The target is a cupin domain-containing protein from Pseudomonadota.

Target sequence: MSAGNAPSAAVLRPDELPVTERGGGARTVRLVTGELGSQKLLNGITSFGPKAAIALHCHNCEESVIVLEGEAVFEIGGVEYALKARDTTWIPPNIPHRFRNVSDTEKLEIFWTYADVDATRTLMETGKTHSIASEHARDSHAKDSHAGDRK

Starting minibinder sequence: SRLERLLRRYQRQLRKYMRFLQAPMQPHDALIAQAWRTREAGDRGDMPKAEAEAIAEALDDEAFGYWLPANAANKQIEHYVRLMNATRRLIAQ

Predicted complex (target, then binder):
Amino acid sequence: MSAGNAPSAAVLRPDELPVTERGGGARTVRLVTGELGSQKLLNGITSFGPKAAIALHCHNCEESVIVLEGEAVFEIGGVEYALKARDTTWIPPNIPHRFRNVSDTEKLEIFWTYADVDATRTLMETGKTHSIASEHARDSHAKDSHAGDRK
Amino acid sequence: SRLERLLRRYQRQLRKYMRFLQAPMQPHDALIAQAWRTREAGDRGDMPKAEAEAIAEALDDEAFGYWLPANAANKQIEHYVRLMNATRRLIAQ
Repeated sequence: MSAGNAPSAAVLRPDELPVTERGGGARTVRLVTGELGSQKLLNGITSFGPKAAIALHCHNCEESVIVLEGEAVFEIGGVEYALKARDTTWIPPNIPHRFRNVSDTEKLEIFWTYADVDATRTLMETGKTHSIASEHARDSHAKDSHAGDRK
Repeated sequence: SRLERLLRRYQRQLRKYMRFLQAPMQPHDALIAQAWRTREAGDRGDMPKAEAEAIAEALDDEAFGYWLPANAANKQIEHYVRLMNATRRLIAQ
């Protein structure tokens, strides 16, 4: 092994990275991934078109979301919160939650982080569970459980 | 007020059912992770792929058994959310 085998930092520029079209007006750019070499976290940016929303779901790990642009309604544990830019959420494991864009005209953009490269999403309606990391593979059509394209 | 006391009662019920959801989801998540690790072992050749898939399917089935009570709790959560919203509308009059 040589000195060049040490991990290296990365600068991630969303404009240069693949976009996953999610349907229902949502688009996701994944930033920090397991393929990049991350061992403990995943993150990305999801943009929601007007009135777009994600189905109610939960995760096996902590999640944090900051609103970058627009306005959202965030539902967690049955309680709704109105969010605007720079408002930040902490979402404990196994608590049902969802985001929706309440604007008829403006997009909502969020930055999300999962505290586990093995993060999962379980849809509360069906019990179906998917790995977030598998959606970071070479298939840019993979669904982001955080911002699921069906919702 | 009577409506505010009712709202607080509904809030307590909602928190109770939230815990009833969270508890079974912990073993659910552990079983799902084990199923994925088993499938990965099959993909790596550490065990026959058919054996890995059979084991992983059994783990998925067991995990679904834990999701069933979590889903039942979620239905109660939806019920109390509807009651709380209706009560809030009455308070706002």

Nothing here was measured; every structure and every effect on binding is a computed prediction.

## Round 1: L14Y

Once L14Y was made, the binder was predicted to grip the target far more tightly than the starting design did. In helix 1, L14 had only grazed target G77. The tyrosine packed against G77 and hydrogen-bonded to its backbone, while binder M18 lost contact with that glycine. Glycine leaves its backbone accessible, which probably suited a flat ring tipped with a hydroxyl. This variant became the working design.

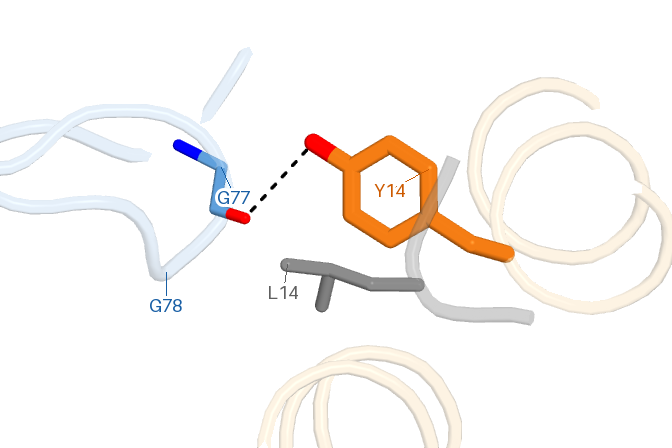
L14Y beside target G77 and G78, with the old side chain gray, the new one orange and target residues blue. The close-ups each come from a single predicted structure, whose polar contacts are dashed; the text goes by what most predictions agree on, which may be fewer bonds.

## Round 2: N74Y

N74Y was classified by prediction as affinity-enhancing. In helix 2, N74 had rested against target M124. The tyrosine instead packed against target L56 and P96 and hydrogen-bonded to E75 and the G78 backbone. Binder M18 regained target G77, while binder W36 lost target T120, T129 and H130. A ring able to cover nonpolar surface and reach polar partners plausibly outweighed those losses. The substitution was kept.

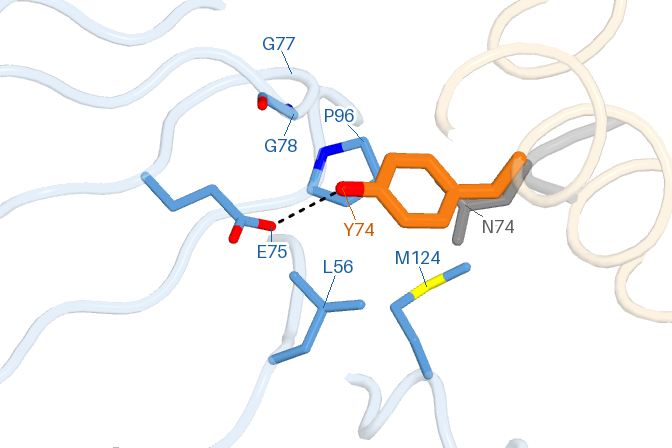
N74Y among target L56, E75, G78, P96 and M124.

## Round 3: Q22L

The Q22L variant was predicted to bind more strongly than the working design. Q22, in helix 1, had touched target N94 and hydrogen-bonded to the P93 backbone. Leucine gave up that bond and lay against N94 and I95, and binder M18 again left target G77. Nonpolar packing on this loop was apparently worth more than a hydrogen bond for which water could compete. L22 was carried forward.

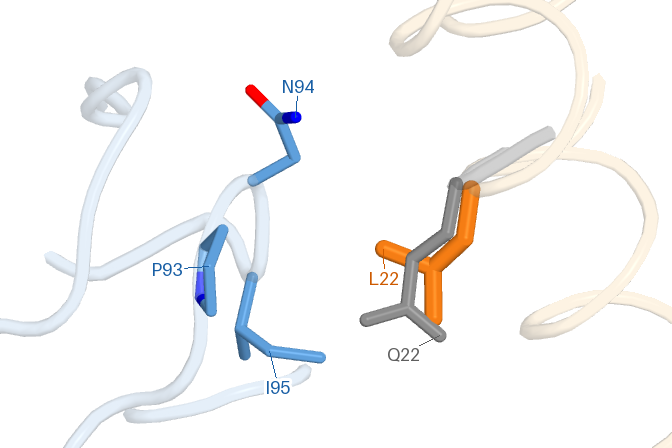
Q22L beside target P93, N94 and I95.

## Round 4: V81S

The binder with V81S was expected to bind about as avidly as the working design. Valine, in helix 2, had packed against target G78; serine kept the contact and added a hydrogen bond to its backbone. The cost of stripping water from the hydroxyl may have cancelled the benefit. V81 stayed.

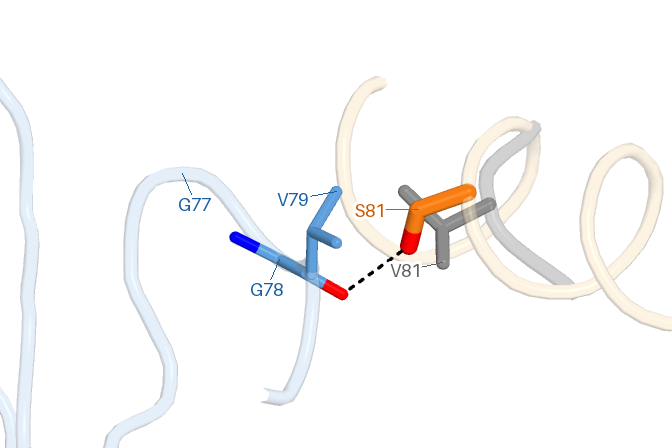
V81S near target G77, G78 and V79.

## Round 5: N71M

In silico, the N71M variant's affinity was on par with that of the working design. N71, in helix 2, had only brushed target M124, whereas methionine settled against it. Two methionines make a reasonable nonpolar pair, but fixing a flexible side chain in place has a cost that may have offset the gain. N71 was retained.

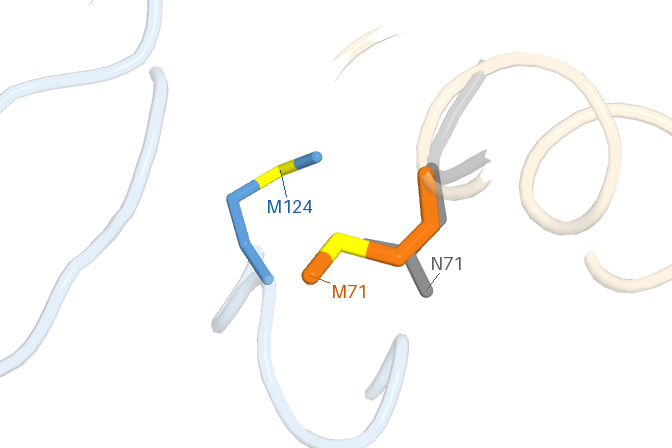
N71M next to target M124.

## Round 6: M18W

The M18W variant was predicted to bind worse. In the working design, M18 of helix 1 lay against target I95. Tryptophan spread over G77, I95 and P96, but binder Y14 lost its packing on target G77 and binder Y74 its hydrogen bond to target E75. The bulky indole probably crowded its neighbours, so a wider reach brought no net benefit. M18 stayed.

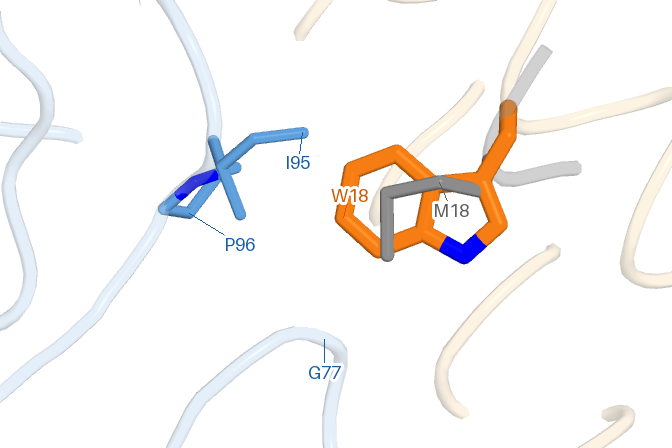
M18W with target G77, I95 and P96.

## Round 7: Y74Q

With Y74Q in place, the modelled grip on the target was far looser. Y74 had covered target L56, G77 and P96 while hydrogen-bonding to E75 and the G78 backbone. Glutamine kept only the P96 contact. Binder E78 no longer sat near the like-charged target E75, but any relief did not compensate. An amide evidently could not replace the ring's surface and reach, and Y74 remained.

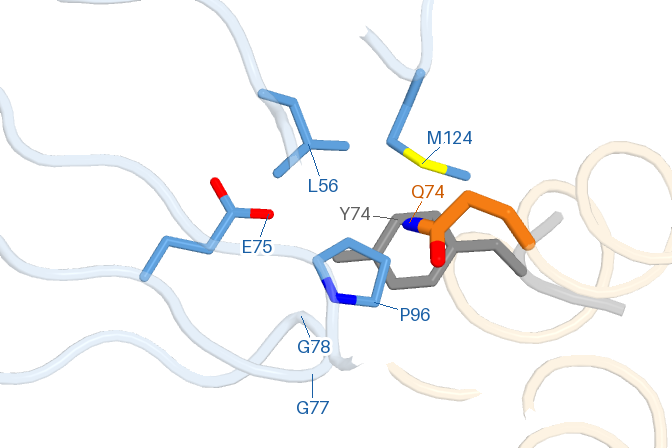
Y74Q among target L56, E75, G77, G78 and P96.

## Round 8: L21T

The prediction classed L21T as affinity-neutral. At this helix 1 position, threonine touched target P96 as leucine had, perhaps through its methyl group. Binder Y74 lost its hydrogen bond to target E75 with no evident penalty, suggesting that this bond was a minor part of the tyrosine's value. The working design kept L21.

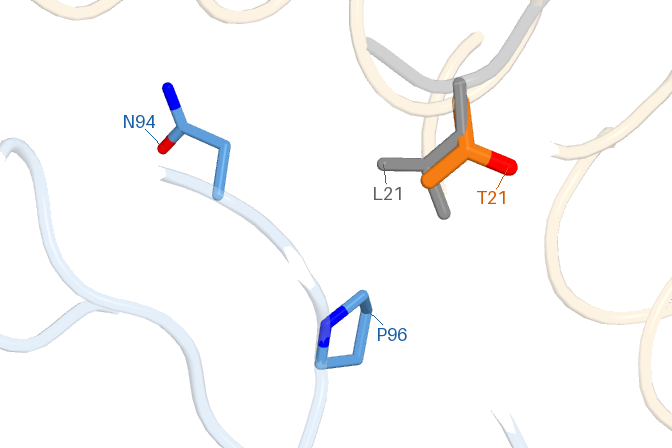
L21T beside target N94 and P96.

## Round 9: D29Y

When the D29Y variant was assessed, its computed binding was far weaker. D29, in helix 1, had packed against target N60 and hydrogen-bonded to N94. Tyrosine kept both interactions, added packing on H59 and N94, and bonded to the H59 backbone. Binder H28, W36 and W67 also gained contacts with target T129, T120 and E125, respectively. These gains do not explain the result, though the site may simply prefer a compact side chain. D29 stayed.

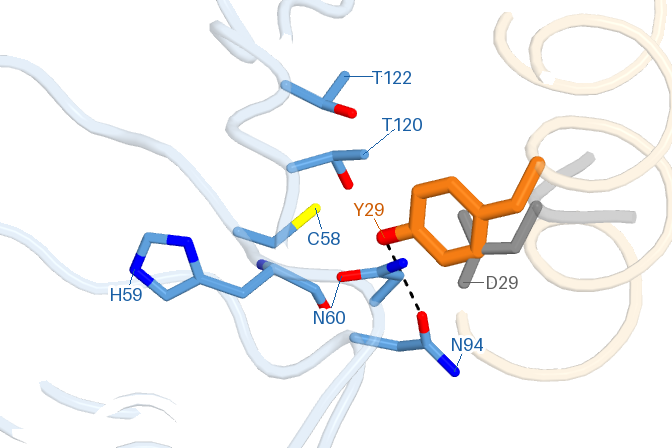
D29Y near target C58, H59, N60 and N94.

## Round 10: L22I+I32M+F64D

The binder with L22I+I32M+F64D was expected to bind far less avidly. In helix 1, I22 held target I95 but lost N94, and M32 met target T129 as isoleucine had. In helix 2, F64 had skimmed target T126 and G127, whereas D64 formed a salt bridge with target R150. Binder E78 also ceased to lie near target E75. Despite the favourable-looking charge changes, branching near the backbone at 22 or loss of the ring at 64 may have hurt; this round could not separate the causes. None of the substitutions was kept.

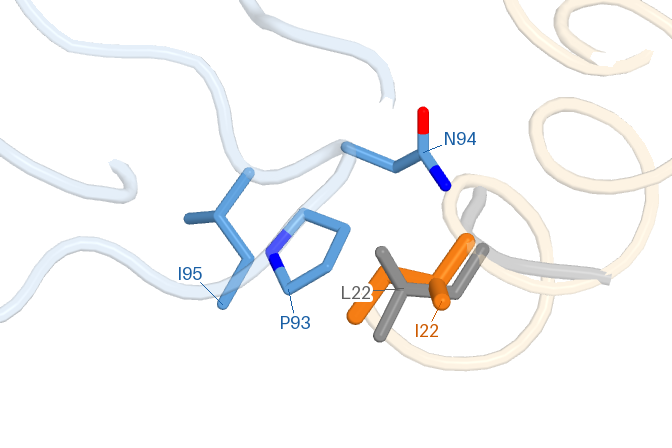
L22I beside target P93, N94 and I95.

## Round 11: W36Q+W67F+I77M

In silico, the affinity of W36Q+W67F+I77M improved over that of the working design. In helix 1, W36 had made glancing contact with target S131, and glutamine found no lasting partner. In helix 2, W67 had covered target M124, T126 and G127; the smaller phenylalanine exchanged T126 for T122. Binder M77 packed against target G77, which isoleucine had hardly reached.

Binder F64 and N71 also settled onto target G127 and M124, respectively, while binder Y74 lost its bond to target E75. Helix 2 may have seated more snugly, but no single substitution could be credited. All three entered the working design.

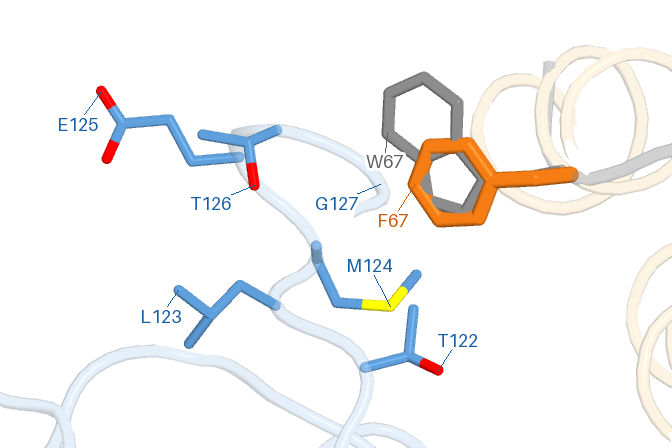
W67F along target T122 to G127.

## Round 12: L21P+F64Y+Y74G

The L21P+F64Y+Y74G variant was predicted to bind far worse. Beforehand, L21 had touched target P96, F64 had touched target G127, and Y74 had spanned target L56, G77, G78 and P96. The variant could not be placed reliably on the target, so its contacts were unknown. Proline and glycine both tend to destabilize helices, and round 7 had shown the cost of losing Y74, but each substitution's share remained unresolved. The working design was unchanged.

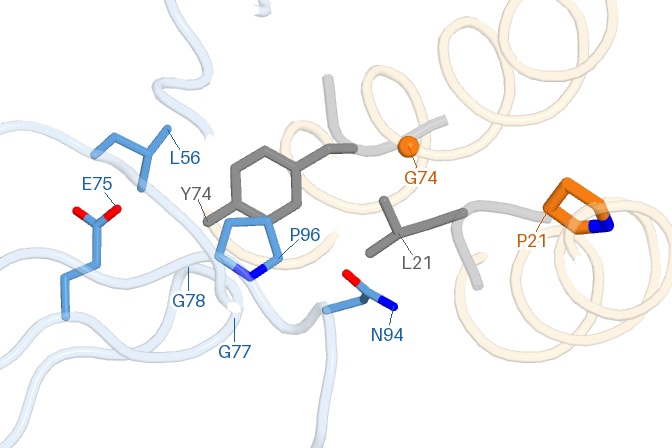
Y74G and L21P, with the variant laid onto the earlier design's pose, near target L56, E75, G77, G78, N94 and P96.

## Round 13: D29N

Once D29N was made, the binder was predicted to grip about as tightly as before. Asparagine reproduced aspartate's packing on target N60 and its hydrogen bond to N94, although binder L22 lost target I95. Read alongside D29Y, this suggested that size and shape mattered more here than negative charge. D29 was retained.

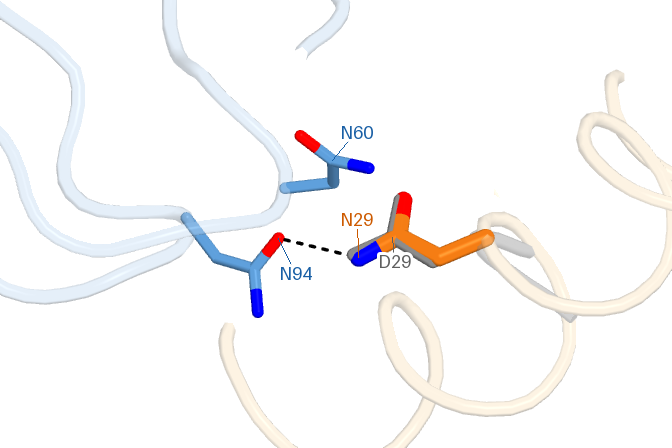
D29N with target N60 and N94.

## Round 14: I32M

I32M fell into the affinity-neutral class by prediction. Both side chains lay against target T129, while binder F64 lost target G127. That strand position seemed to accept either nonpolar shape. The result pointed to L22I, F64D or both as the trouble in round 10, although the working design had since changed. I32 stayed.

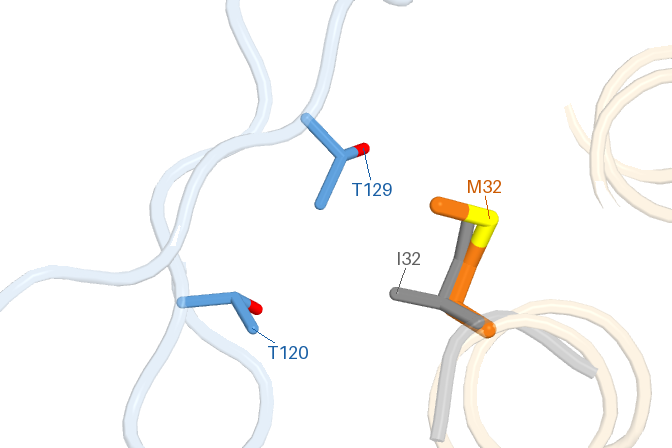
I32M near target T120 and T129.

## Round 15: N71V

The N71V variant was computed to bind about as strongly as the working design. Asparagine by now packed against target M124, and valine did the same. Making the side chain nonpolar brought no new partner, which probably explained the lack of change. N71 was kept.

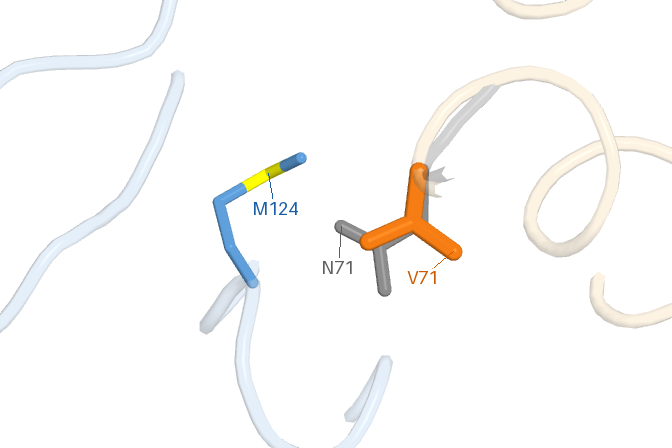
N71V next to target M124.

## Round 16: P24A

The binder with P24A was expected to bind with much the same avidity. Neither residue at this helix 1 position made lasting contact with the target. Alanine generally suits a helix better than proline, and binder Y74 regained its bond to target E75, but neither seemed to matter. P24 remained.

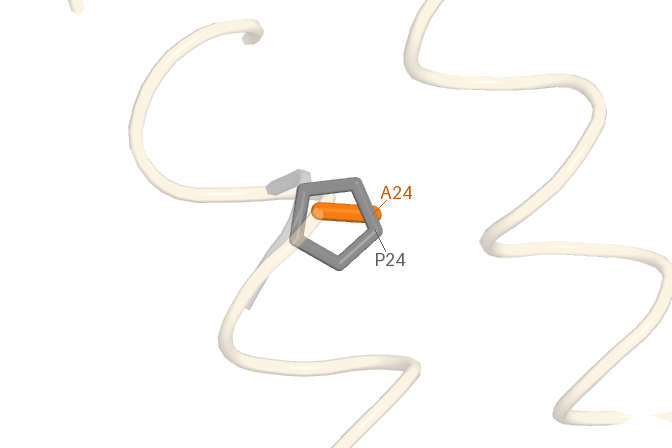
P24A, with no target residue close enough to be drawn.

## Round 17: N71L

In silico, N71L left affinity about level. Leucine only brushed target M124, against which asparagine had packed. With methionine and valine also neutral, the closeness of this contact appeared to count for little. The substitution was not adopted.

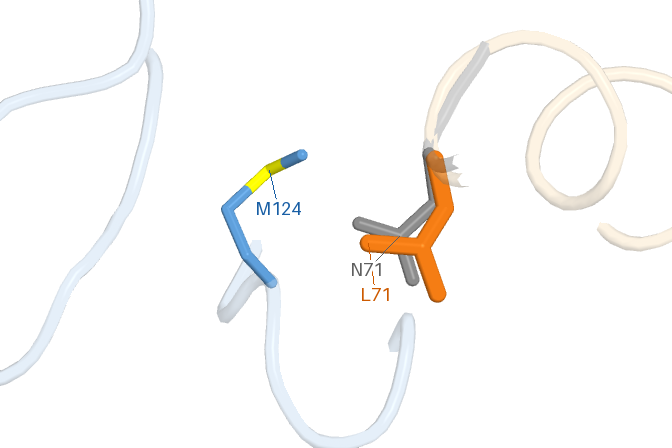
N71L beside target M124.

## Round 18: M77L

The M77L variant was predicted to bind about equally well. Binder M77 had packed against target G77, whereas leucine just grazed G77 and G78. Binder Y14 gained target V79, and binder Y74 recovered its bond to target E75, but binder L22 and N71 lost target I95 and M124, respectively. These shifts may have balanced out. M77 stayed.

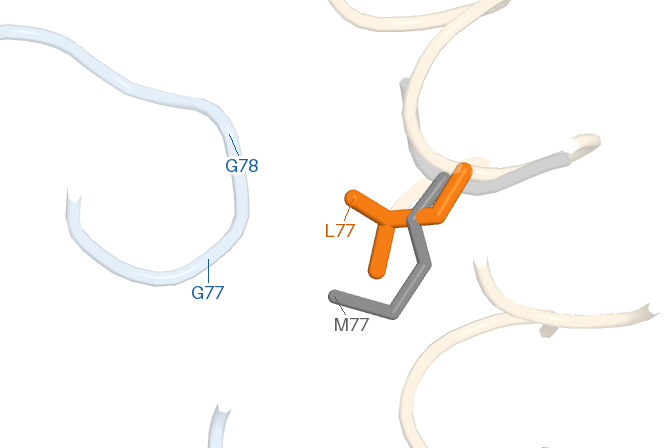
M77L near target G77 and G78.

## The final design and what the target wants

The best design came from round 11 and carried L14Y+Q22L+W36Q+W67F+N74Y+I77M. It was predicted to bind far better than the start, with a confidently modelled interface.

Final sequence: SRLERLLRRYQRQYRKYMRFLLAPMQPHDALIAQAQRTREAGDRGDMPKAEAEAIAEALDDEAFGYFLPANAAYKQMEHYVRLMNATRRLIAQ

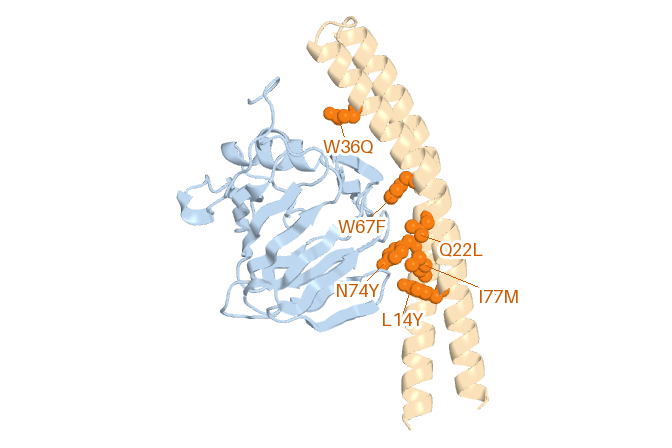
The final complex, with the target pale blue, the binder pale orange and side chains that differ from the start as orange spheres.

Above all, the predictions favoured tyrosines at binder positions 14 and 74, packed against the target's G77–G78 loop and hydrogen-bonded to its backbone, with Y74 also covering target L56 and P96. Along target N94–P96, they favoured leucine at binder position 22, methionine over tryptophan at 18, and a compact hydrogen-bonding residue, aspartate or asparagine, at 29. Binder F67 against target T122, M124 and G127 and binder M77 against target G77 were favoured as a set with Q36.

Binder positions 24, 32, 71 and 81 tolerated the single substitutions tried, as did 21 with threonine and 77 with leucine. The predictions argued against bulky rings at 18 or 29, against removing the ring at 74, and against the combinations L22I+I32M+F64D and L21P+F64Y+Y74G. Extra hydrogen bonds or a salt bridge did not reliably improve predicted binding; side chains sized to fit the target's loops appeared to matter more.